The target is Ribonuclease P protein component 2 from Candidatus Woesearchaeota archaeon: MRRETEEGKFSMKKIMPSLREKNRYIAYTIKTSKALNEKNAKKAMYDEIVRKLGELEAAKASLLILDDFKEGKGIIKVNNKYKDKVISALMLINELEGSNVNIETQGVSGTIKKLRRKFTN

The starting binder is a 121-residue nanobody: QVQLQESGGGLVQPGGSLRLSCAASGRLSSRYSSSWFRQAPGKEREFVAVANWSRGNTFYADSVQGRFTVSRDDAKNTVYLQMNSLKPEDTAVYYCAIKEWGSGGKSNLYWGQGTQVTVSA

Folding the sequences together gives this model.
């Protein structure tokens, strides 16, 4: 089931340029001793980040787990103002779906192209 | 179990410097990351810095970028936070955290008890 869009908030971007805040991209790795389903692990990671930030702050962060990479590697898109809180949350996660994990930040960039080049190998 | 003890805090004038130490008692695996958090009165604990030593990646909160540096001395089992150009806004209790990844695939997160840093004229 698709989530409803917030169409009304879209018009404010046109009037208030400051609402076009910069995004940041965070490259991460997830290591675990047990096999994890990639889709489930990403969802669990998203939920843990939201839990650590709180629902309201997570909404302001415009948090998005991208599908750019596989095998425990990926990219998170986030509002620049919340970049540091997301890095903090990743550091504090040590378990996903009952499995012990290690999540490391591998890079941070204002452009996704730089991260994709560095982490495509 | 690993226990962490911070030291090196104190009272310093704006523009001054301090070096915080985080000494680990007990055995750490060869793979760990170190981070610093801080908490001012009435505020939530916030991220300051993280270092992923195995990869050589370090990331700093925007508010401290260029002024703070994380380092370590493995022979002394100690992590450091060098704080330069200190501002009143840096006043907080600083906490060390270490996340290790063991050979058995287990990740552990350890916290220190904190050291007070006060920046005032």
């Amino acid at each position: 089931m698709r989530r409803e869009t917030e169409e009304g908030k879209f018009s404010m971007k046109k009037i208030m340029p400051s609402l076009r805040e910069k995004n940041r991209y965070i490259a991460y790795t997830i290591k675990t001793s047990k096999a994890l389903n990639e889709k489930n692990a990403k969802k669990a990671m998203y939920d843990e980040i939201v839990r650590k930030l709180g629902e309201l702050e997570a909404a302001k962060a415009s948090l998005l787990i991208l599908d750019d990479f596989k095998e425990g590697k990926g990219i998170i898109k986030v509002n620049n103002k919340y970049k540091d809180k997301v890095i903090s949350a990743l550091m504090l996660i040590n378990e996903l779906e009952g499995s012990n994990v290690n999540i490391e930040t591998q890079g941070v960039s204002g452009t996704i192209k730089k991260l994709r080049r560095k982490f495509t190998n | 179990q690993v226990q962490l003890q911070e030291s090196g805090g104190g009272l310093v004038q704006p523009g001054g410097s301090l070096r915080l130490s985080c000494a680990a008692s007990g055995r750490l695996s060869s793979r760990y990351s170190s981070s610093w958090f801080r908490q001012a009165p009435g505020k939530e604990r916030e991220f300051v810095a993280v270092a992923n030593w195995s990869r050589g990646n370090t990331f700093y909160a925007d508010s401290v970028q260029g002024r703070f540096t994380v380092s370590r001395d493995d022979a002394k089992n100690t992590v450091y936070l060098q704080m330069n150009s200190l501002k009143p806004e840096d006043t907080a209790v600083y906490y060390c955290a270490i996340k290790e990844w063991g050979s058995g695939g287990k990740s552990n997160l350890y916290w220190g008890q904190g050291t007070q840093v006060t920046v005032s004229a």

The site combines a target helix bearing D84, I87, S88, M91 and L92, a loop bearing N94, N100 and V101, and a strand running from N102 to V108. The binder's framework residues F37, F47 and W111 cover the helix, its CDR2 meets the strand, and its CDR3 reaches the loop. Numbering is sequential along each chain and follows no antibody scheme. All structures and outcomes here are computed predictions, untested by experiment.

With S33->Y, N57->D and S107->E, the binder is predicted to bind far more loosely than the starting design, which serves as the current lead. In the lead, binder N57 hydrogen-bonds to target Q106, and the backbone of binder S107 to target N100. The mutant cannot be placed reliably, so the effects of its two new acids and its added ring cannot be separated.

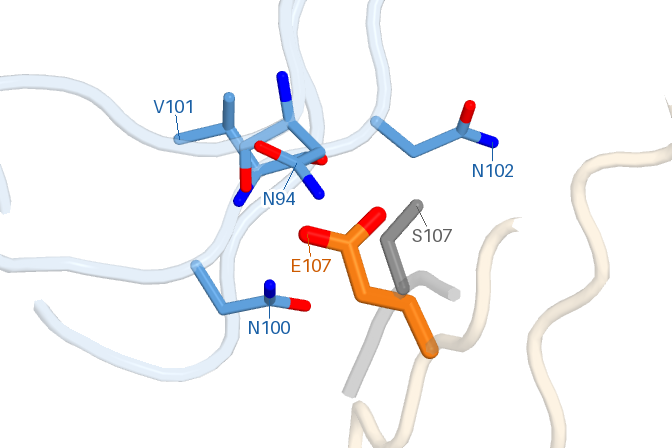
S107->E, overlaid on the lead's pose near target N94, N100, V101 and N102, with the old side chain gray, the new one orange and target residues blue. Dashes in these pictures mark polar contacts in a single prediction; the text counts only contacts that most of the models share.

Compared with the current lead, the binder carrying Y32->L and K106->R shows a large predicted loss of affinity. Binder position 32 makes no lasting contact in either form, and 106 only grazes target N100. The visible change is in CDR2, where N52 and N57 lose their hold on target E104, T105 and Q106, suggesting an indirect effect.

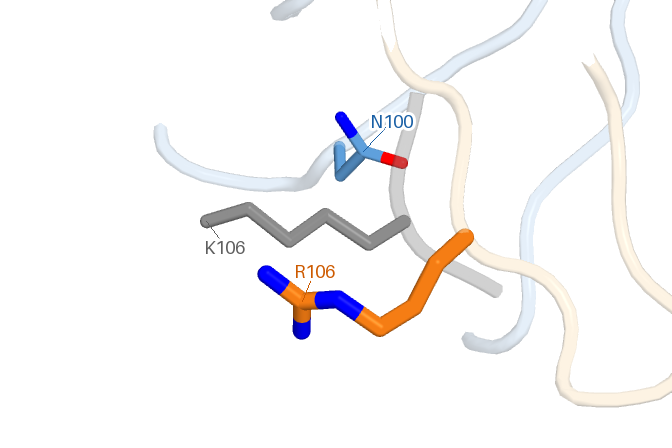
K106->R beside target N100.

The mutant with S54->Y and K99->I is a far weaker predicted hit than the current lead. Binder S54 only brushes target E104, but K99 lies against target M91 and N94 and hydrogen-bonds to the backbone of M91 and I93. Isoleucine cannot supply those bonds, a plausible cost, although the paired mutation and an uncertain pose leave the cause open.

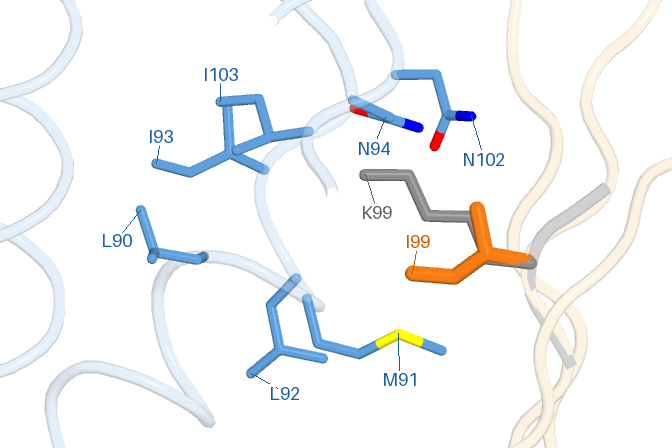
K99->I, overlaid on the lead's pose near target M91, I93 and N94.

With S33->A alone, the binder is expected to bind more loosely. Serine and alanine both skim target M91, so the local contact explains little. Farther away, binder N52 and N57 lose their hydrogen bonds to target T105 and Q106. A new bond from N52 to target E104 and packing of binder R55 against Q106 apparently fail to compensate.

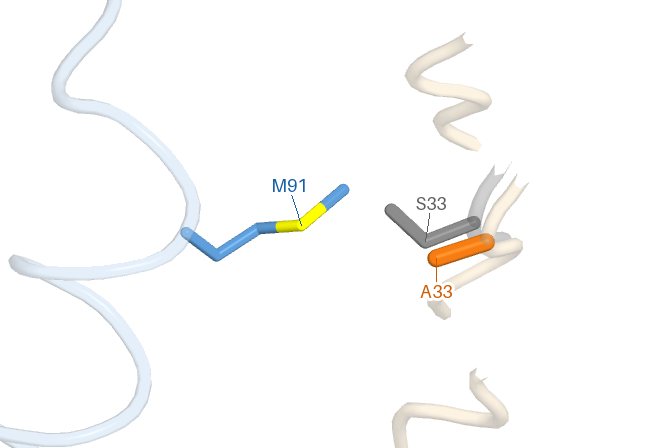
S33->A beside target M91.

Relative to the current lead, the binder carrying S33->A, R55->K and G104->Y shows a large loss of computed affinity. All three original residues touch the target only lightly, and the mutant has no dependable pose, so the contacts do not account for the size of the loss.

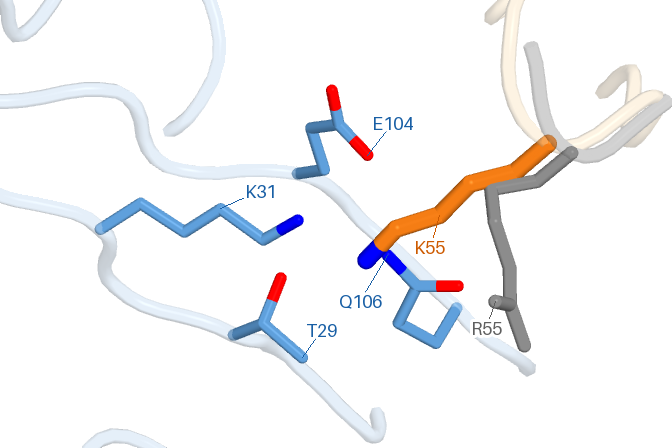
R55->K, overlaid on the lead's pose near target T29, K31, E104 and Q106.

The binder with R55->K alone is predicted to be a hit comparable to the current lead, which is retained. Arginine grazes target E104 and Q106, while lysine keeps the positive charge and sits near target K31. That proximity of like charges seems to cost little.

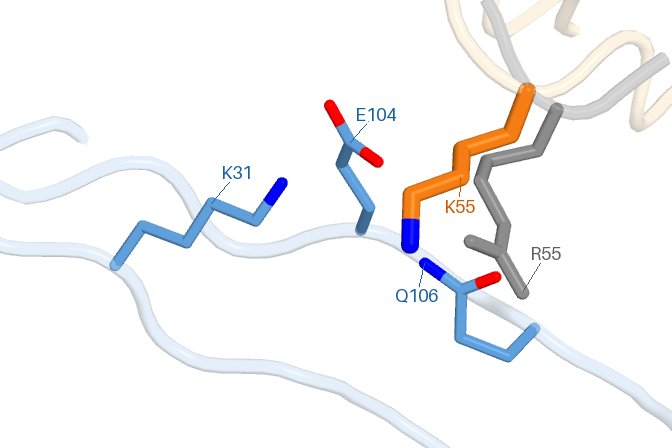
R55->K with target K31, E104 and Q106.

With S33->A and G104->Y, modelled binding is far looser than the current lead's. No reliable pose emerges, even with binder R55 intact. Because S33->A alone does less harm, the tyrosine appears to add to the damage. Binder G104 has only a glancing contact with target S33, so glycine may matter more for the shape of CDR3.

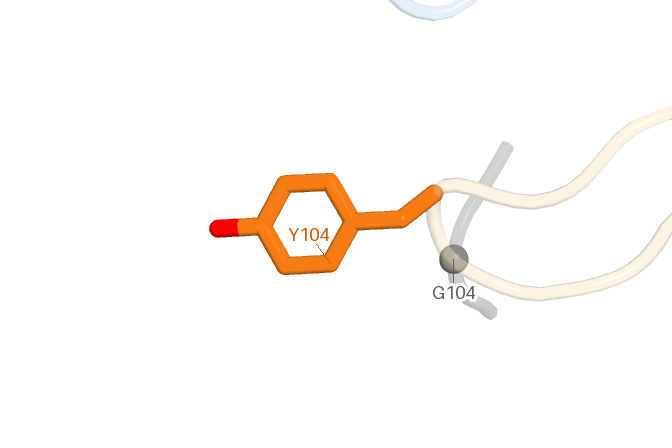
G104->Y, with no target residue close enough to be drawn.

Against the current lead, the binder carrying Y32->L, W101->H and K106->R shows a predicted gain in affinity, and all three mutations are carried forward. Binder W101 spreads across target K31, T32 and N100 to N102. The smaller, polar histidine instead hydrogen-bonds to target N102 and rests against N102 and E104. Target E104 also gains salt bridges from binder R31 and R55 and a hydrogen bond from N52.

The other two mutations fare badly without W101->H, so histidine makes the difference in this background. The CDR2 contacts lost with that pair are lost here too, which shows that their loss need not be decisive.

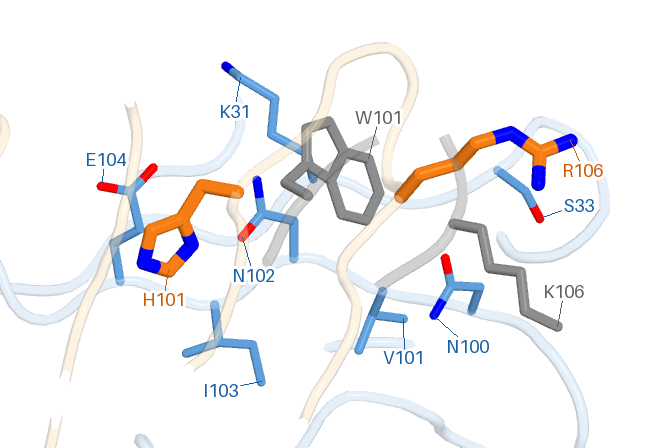
W101->H and K106->R near target K31, N100, N102 and E104.

The mutant with K99->F is a weaker predicted hit than the new lead. In that lead, the lysine hydrogen-bonds to the backbone of target L90, M91, I93 and I103. Phenylalanine meets target L92 instead, and the binder adopts a different pose. A hydrophobic ring seems a poor substitute for an ammonium group among backbone carbonyls.

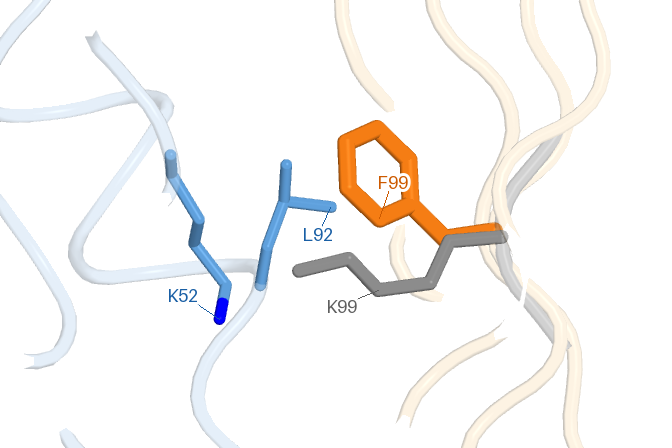
K99->F near target K52 and L92, with the old binder laid onto the new pose.

With S33->A and S107->T, the binder is predicted to bind more tightly and becomes the current lead. Binder A33 now packs against target M91. Binder T107 keeps serine's hydrogen bonds to target N100 and V101 and, with its extra methyl group, packs against N94 rather than N102. Binder L32 settles onto target N102 and binder N52 regains its bond to the T105 backbone, while the salt bridges to target E104 disappear. S33->A is unfavorable in the starting design, so the gain may reflect threonine, the changed background or both.

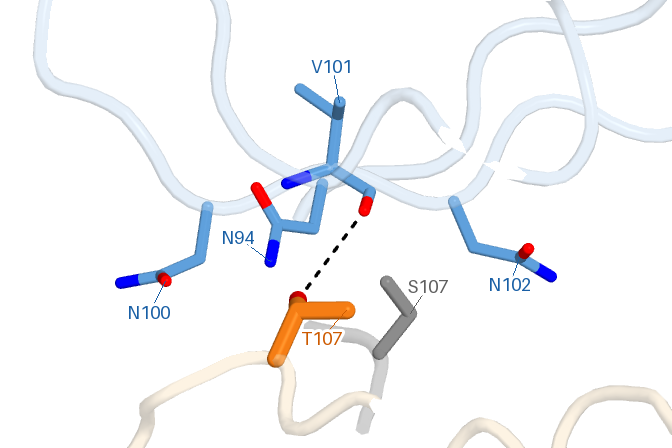
S107->T with target N94, N100, V101 and N102.

Compared with the current lead, the binder carrying L32->I and G104->S shows a large predicted loss of affinity. Binder L32 rests on target N102, whereas G104 has no persistent partner. Branching nearer the backbone at 32 or losing glycine's flexibility at 104 could distort the loops, but the mutant's pose is too uncertain to tell.

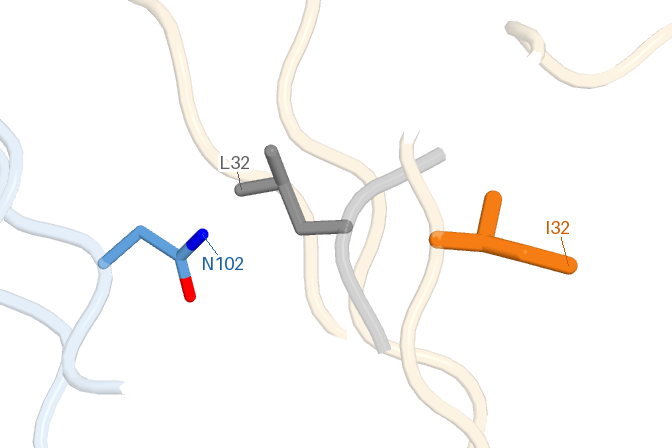
L32->I beside target N102.

The binder with S34->I, K99->V and T107->N is a far weaker computed hit than the current lead. Binder S34 merely skims target M91, but K99 and T107 both hydrogen-bond to the target backbone. Valine's inability to replace lysine's bonds fits the earlier results at 99, though with no trustworthy pose any of the three mutations may contribute.

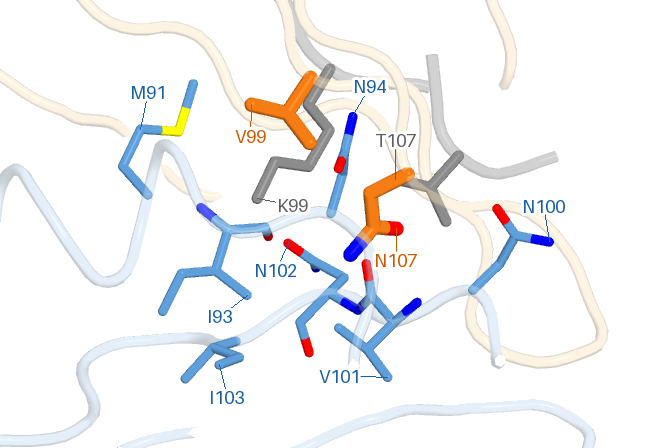
T107->N and K99->V, overlaid on the lead's pose near target M91, I93, N94, N100, V101 and N102.

With T107->D, the binder is expected to bind far more loosely. Threonine fits against target N94 and bonds to the V101 backbone, whereas the mutant finds no convincing pose. Aspartate lacks both the hydroxyl donor and the methyl group, and its charge is probably unwelcome beside backbone carbonyls.

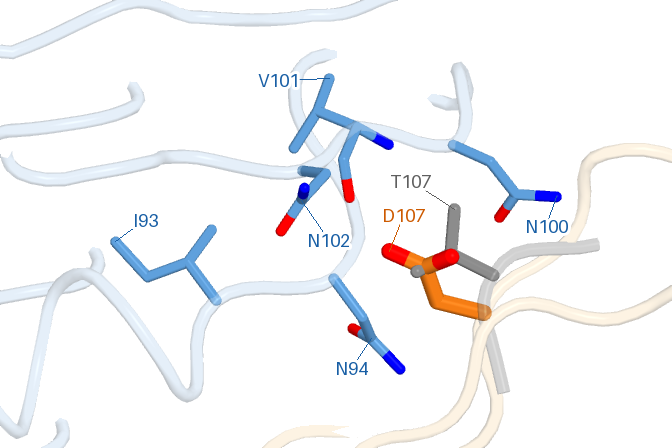
T107->D with target I93, N94, N100, V101 and N102.

Relative to the current lead, the binder carrying L32->Q shows a large loss of modelled affinity. Leucine's packing against target N102 gives way to no stable contact. Although glutamine could in principle pair with asparagine, nonpolar packing appears more useful here.

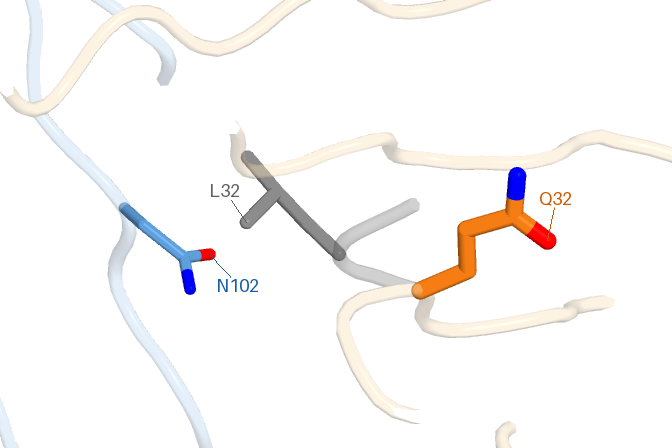
L32->Q beside target N102.

The mutant with A33->F, V50->L and K99->R is a far weaker predicted hit than the current lead. All three binder positions press on target M91, and each replacement is larger. Crowding around the methionine is a reasonable inference, but there is no reliable pose to confirm it or to single out one mutation.

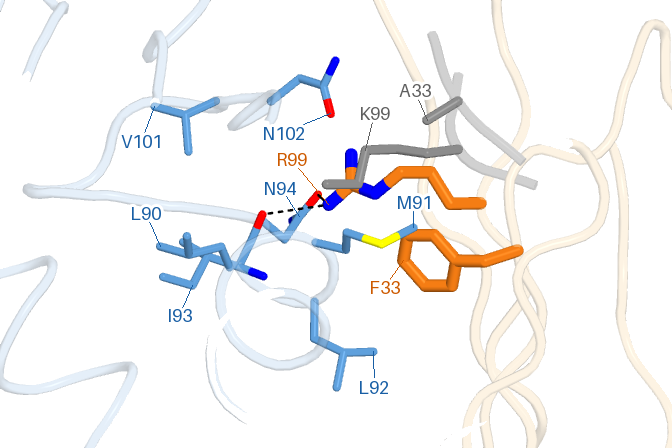
K99->R and A33->F, overlaid on the lead's pose near target M91, I93 and N102.

With T58->A, the binder is predicted to bind more tightly, and this mutant becomes the current lead. Neither residue makes a sustained target contact. Nearby, however, the backbone of binder Y60 gains a hydrogen bond to target K83, and binder D62 gains a salt bridge to target R24. The smaller side chain may let this segment seat more closely.

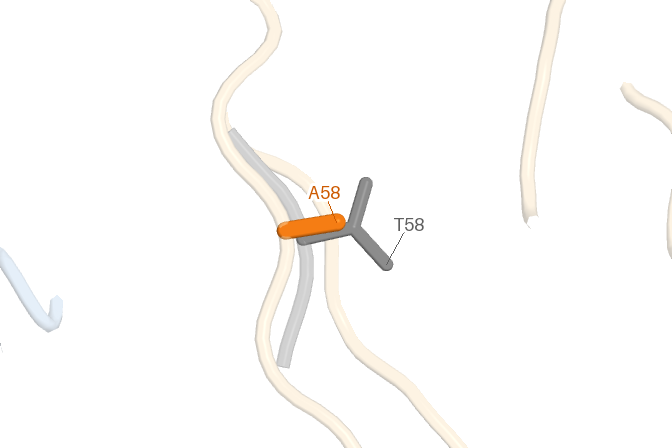
T58->A, with no target residue near enough to be drawn.

Against the current lead, the binder carrying N52->G and F59->Y shows a large predicted loss of affinity. Glycine gives up asparagine's bond to the target T105 backbone and scarcely reaches E104. Binder F59 lies along target T105 to V108, whereas tyrosine hydrogen-bonds to target D84 and contacts I87 and V108. The pose shifts, and binder L32, A33 and Y60 lose contacts. The new hydrogen bond evidently does not repay these losses, though neither mutation is tested alone.

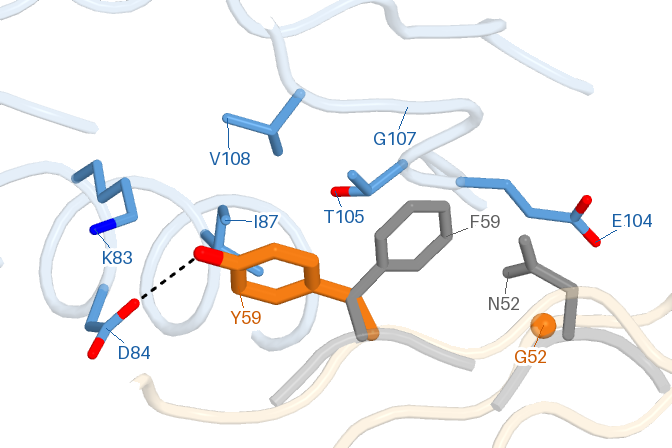
F59->Y and N52->G near target D84, I87, E104, T105 and V108.

The binder with L32->A is a weaker predicted hit than the current lead. Alanine still touches target N102 but offers less surface. Keeping some nonpolar contact may explain why it costs less than glutamine does.

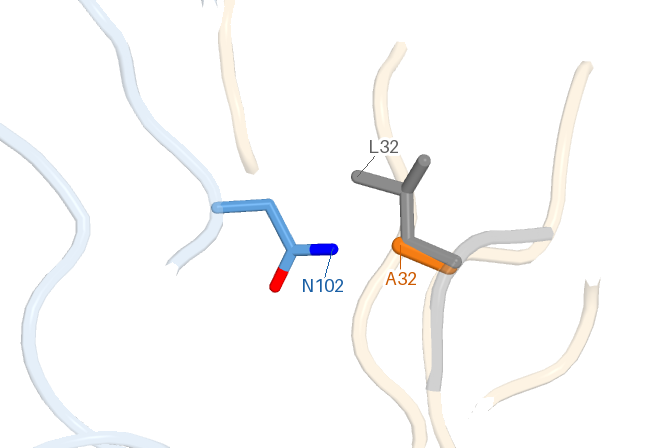
L32->A beside target N102.

The best design carries Y32->L, S33->A, T58->A, W101->H, K106->R and S107->T. Its interface is modelled with confidence, and it is predicted to bind far more tightly than the start: QVQLQESGGGLVQPGGSLRLSCAASGRLSSRLASSWFRQAPGKEREFVAVANWSRGNAFYADSVQGRFTVSRDDAKNTVYLQMNSLKPEDTAVYYCAIKEHGSGGRTNLYWGQGTQVTVSA

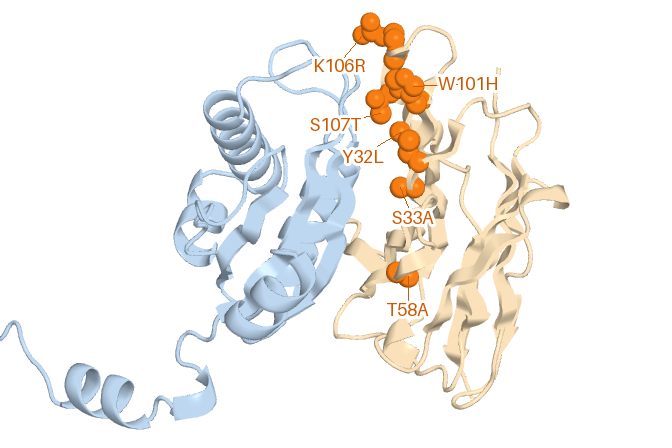
The final complex, with the target pale blue, the binder pale orange and side chains that differ from the start as orange spheres.

The predictions favor a binder that encloses target M91 and hydrogen-bonds to the exposed backbone nearby. Compact binder residues A33, S35 and V50 surround the methionine, lysine at 99 bonds to the backbone of target M91 and I93, and threonine at 107 engages the target loop. Binder F37, F47 and W111 provide aromatic cover for the helix, N52 and F59 hold the strand, and the acidic D62 pairs with target R24 and K83. In this setting, the binder does best with leucine at 32, histidine rather than tryptophan at 101, and alanine at 58.

The same predictions argue against replacing binder K99, placing an acid at 107, or making 32 polar or small. On the less certain evidence of combined mutations, they also disfavor adding bulk around target M91, replacing binder G104, and changing binder N52 and F59 together.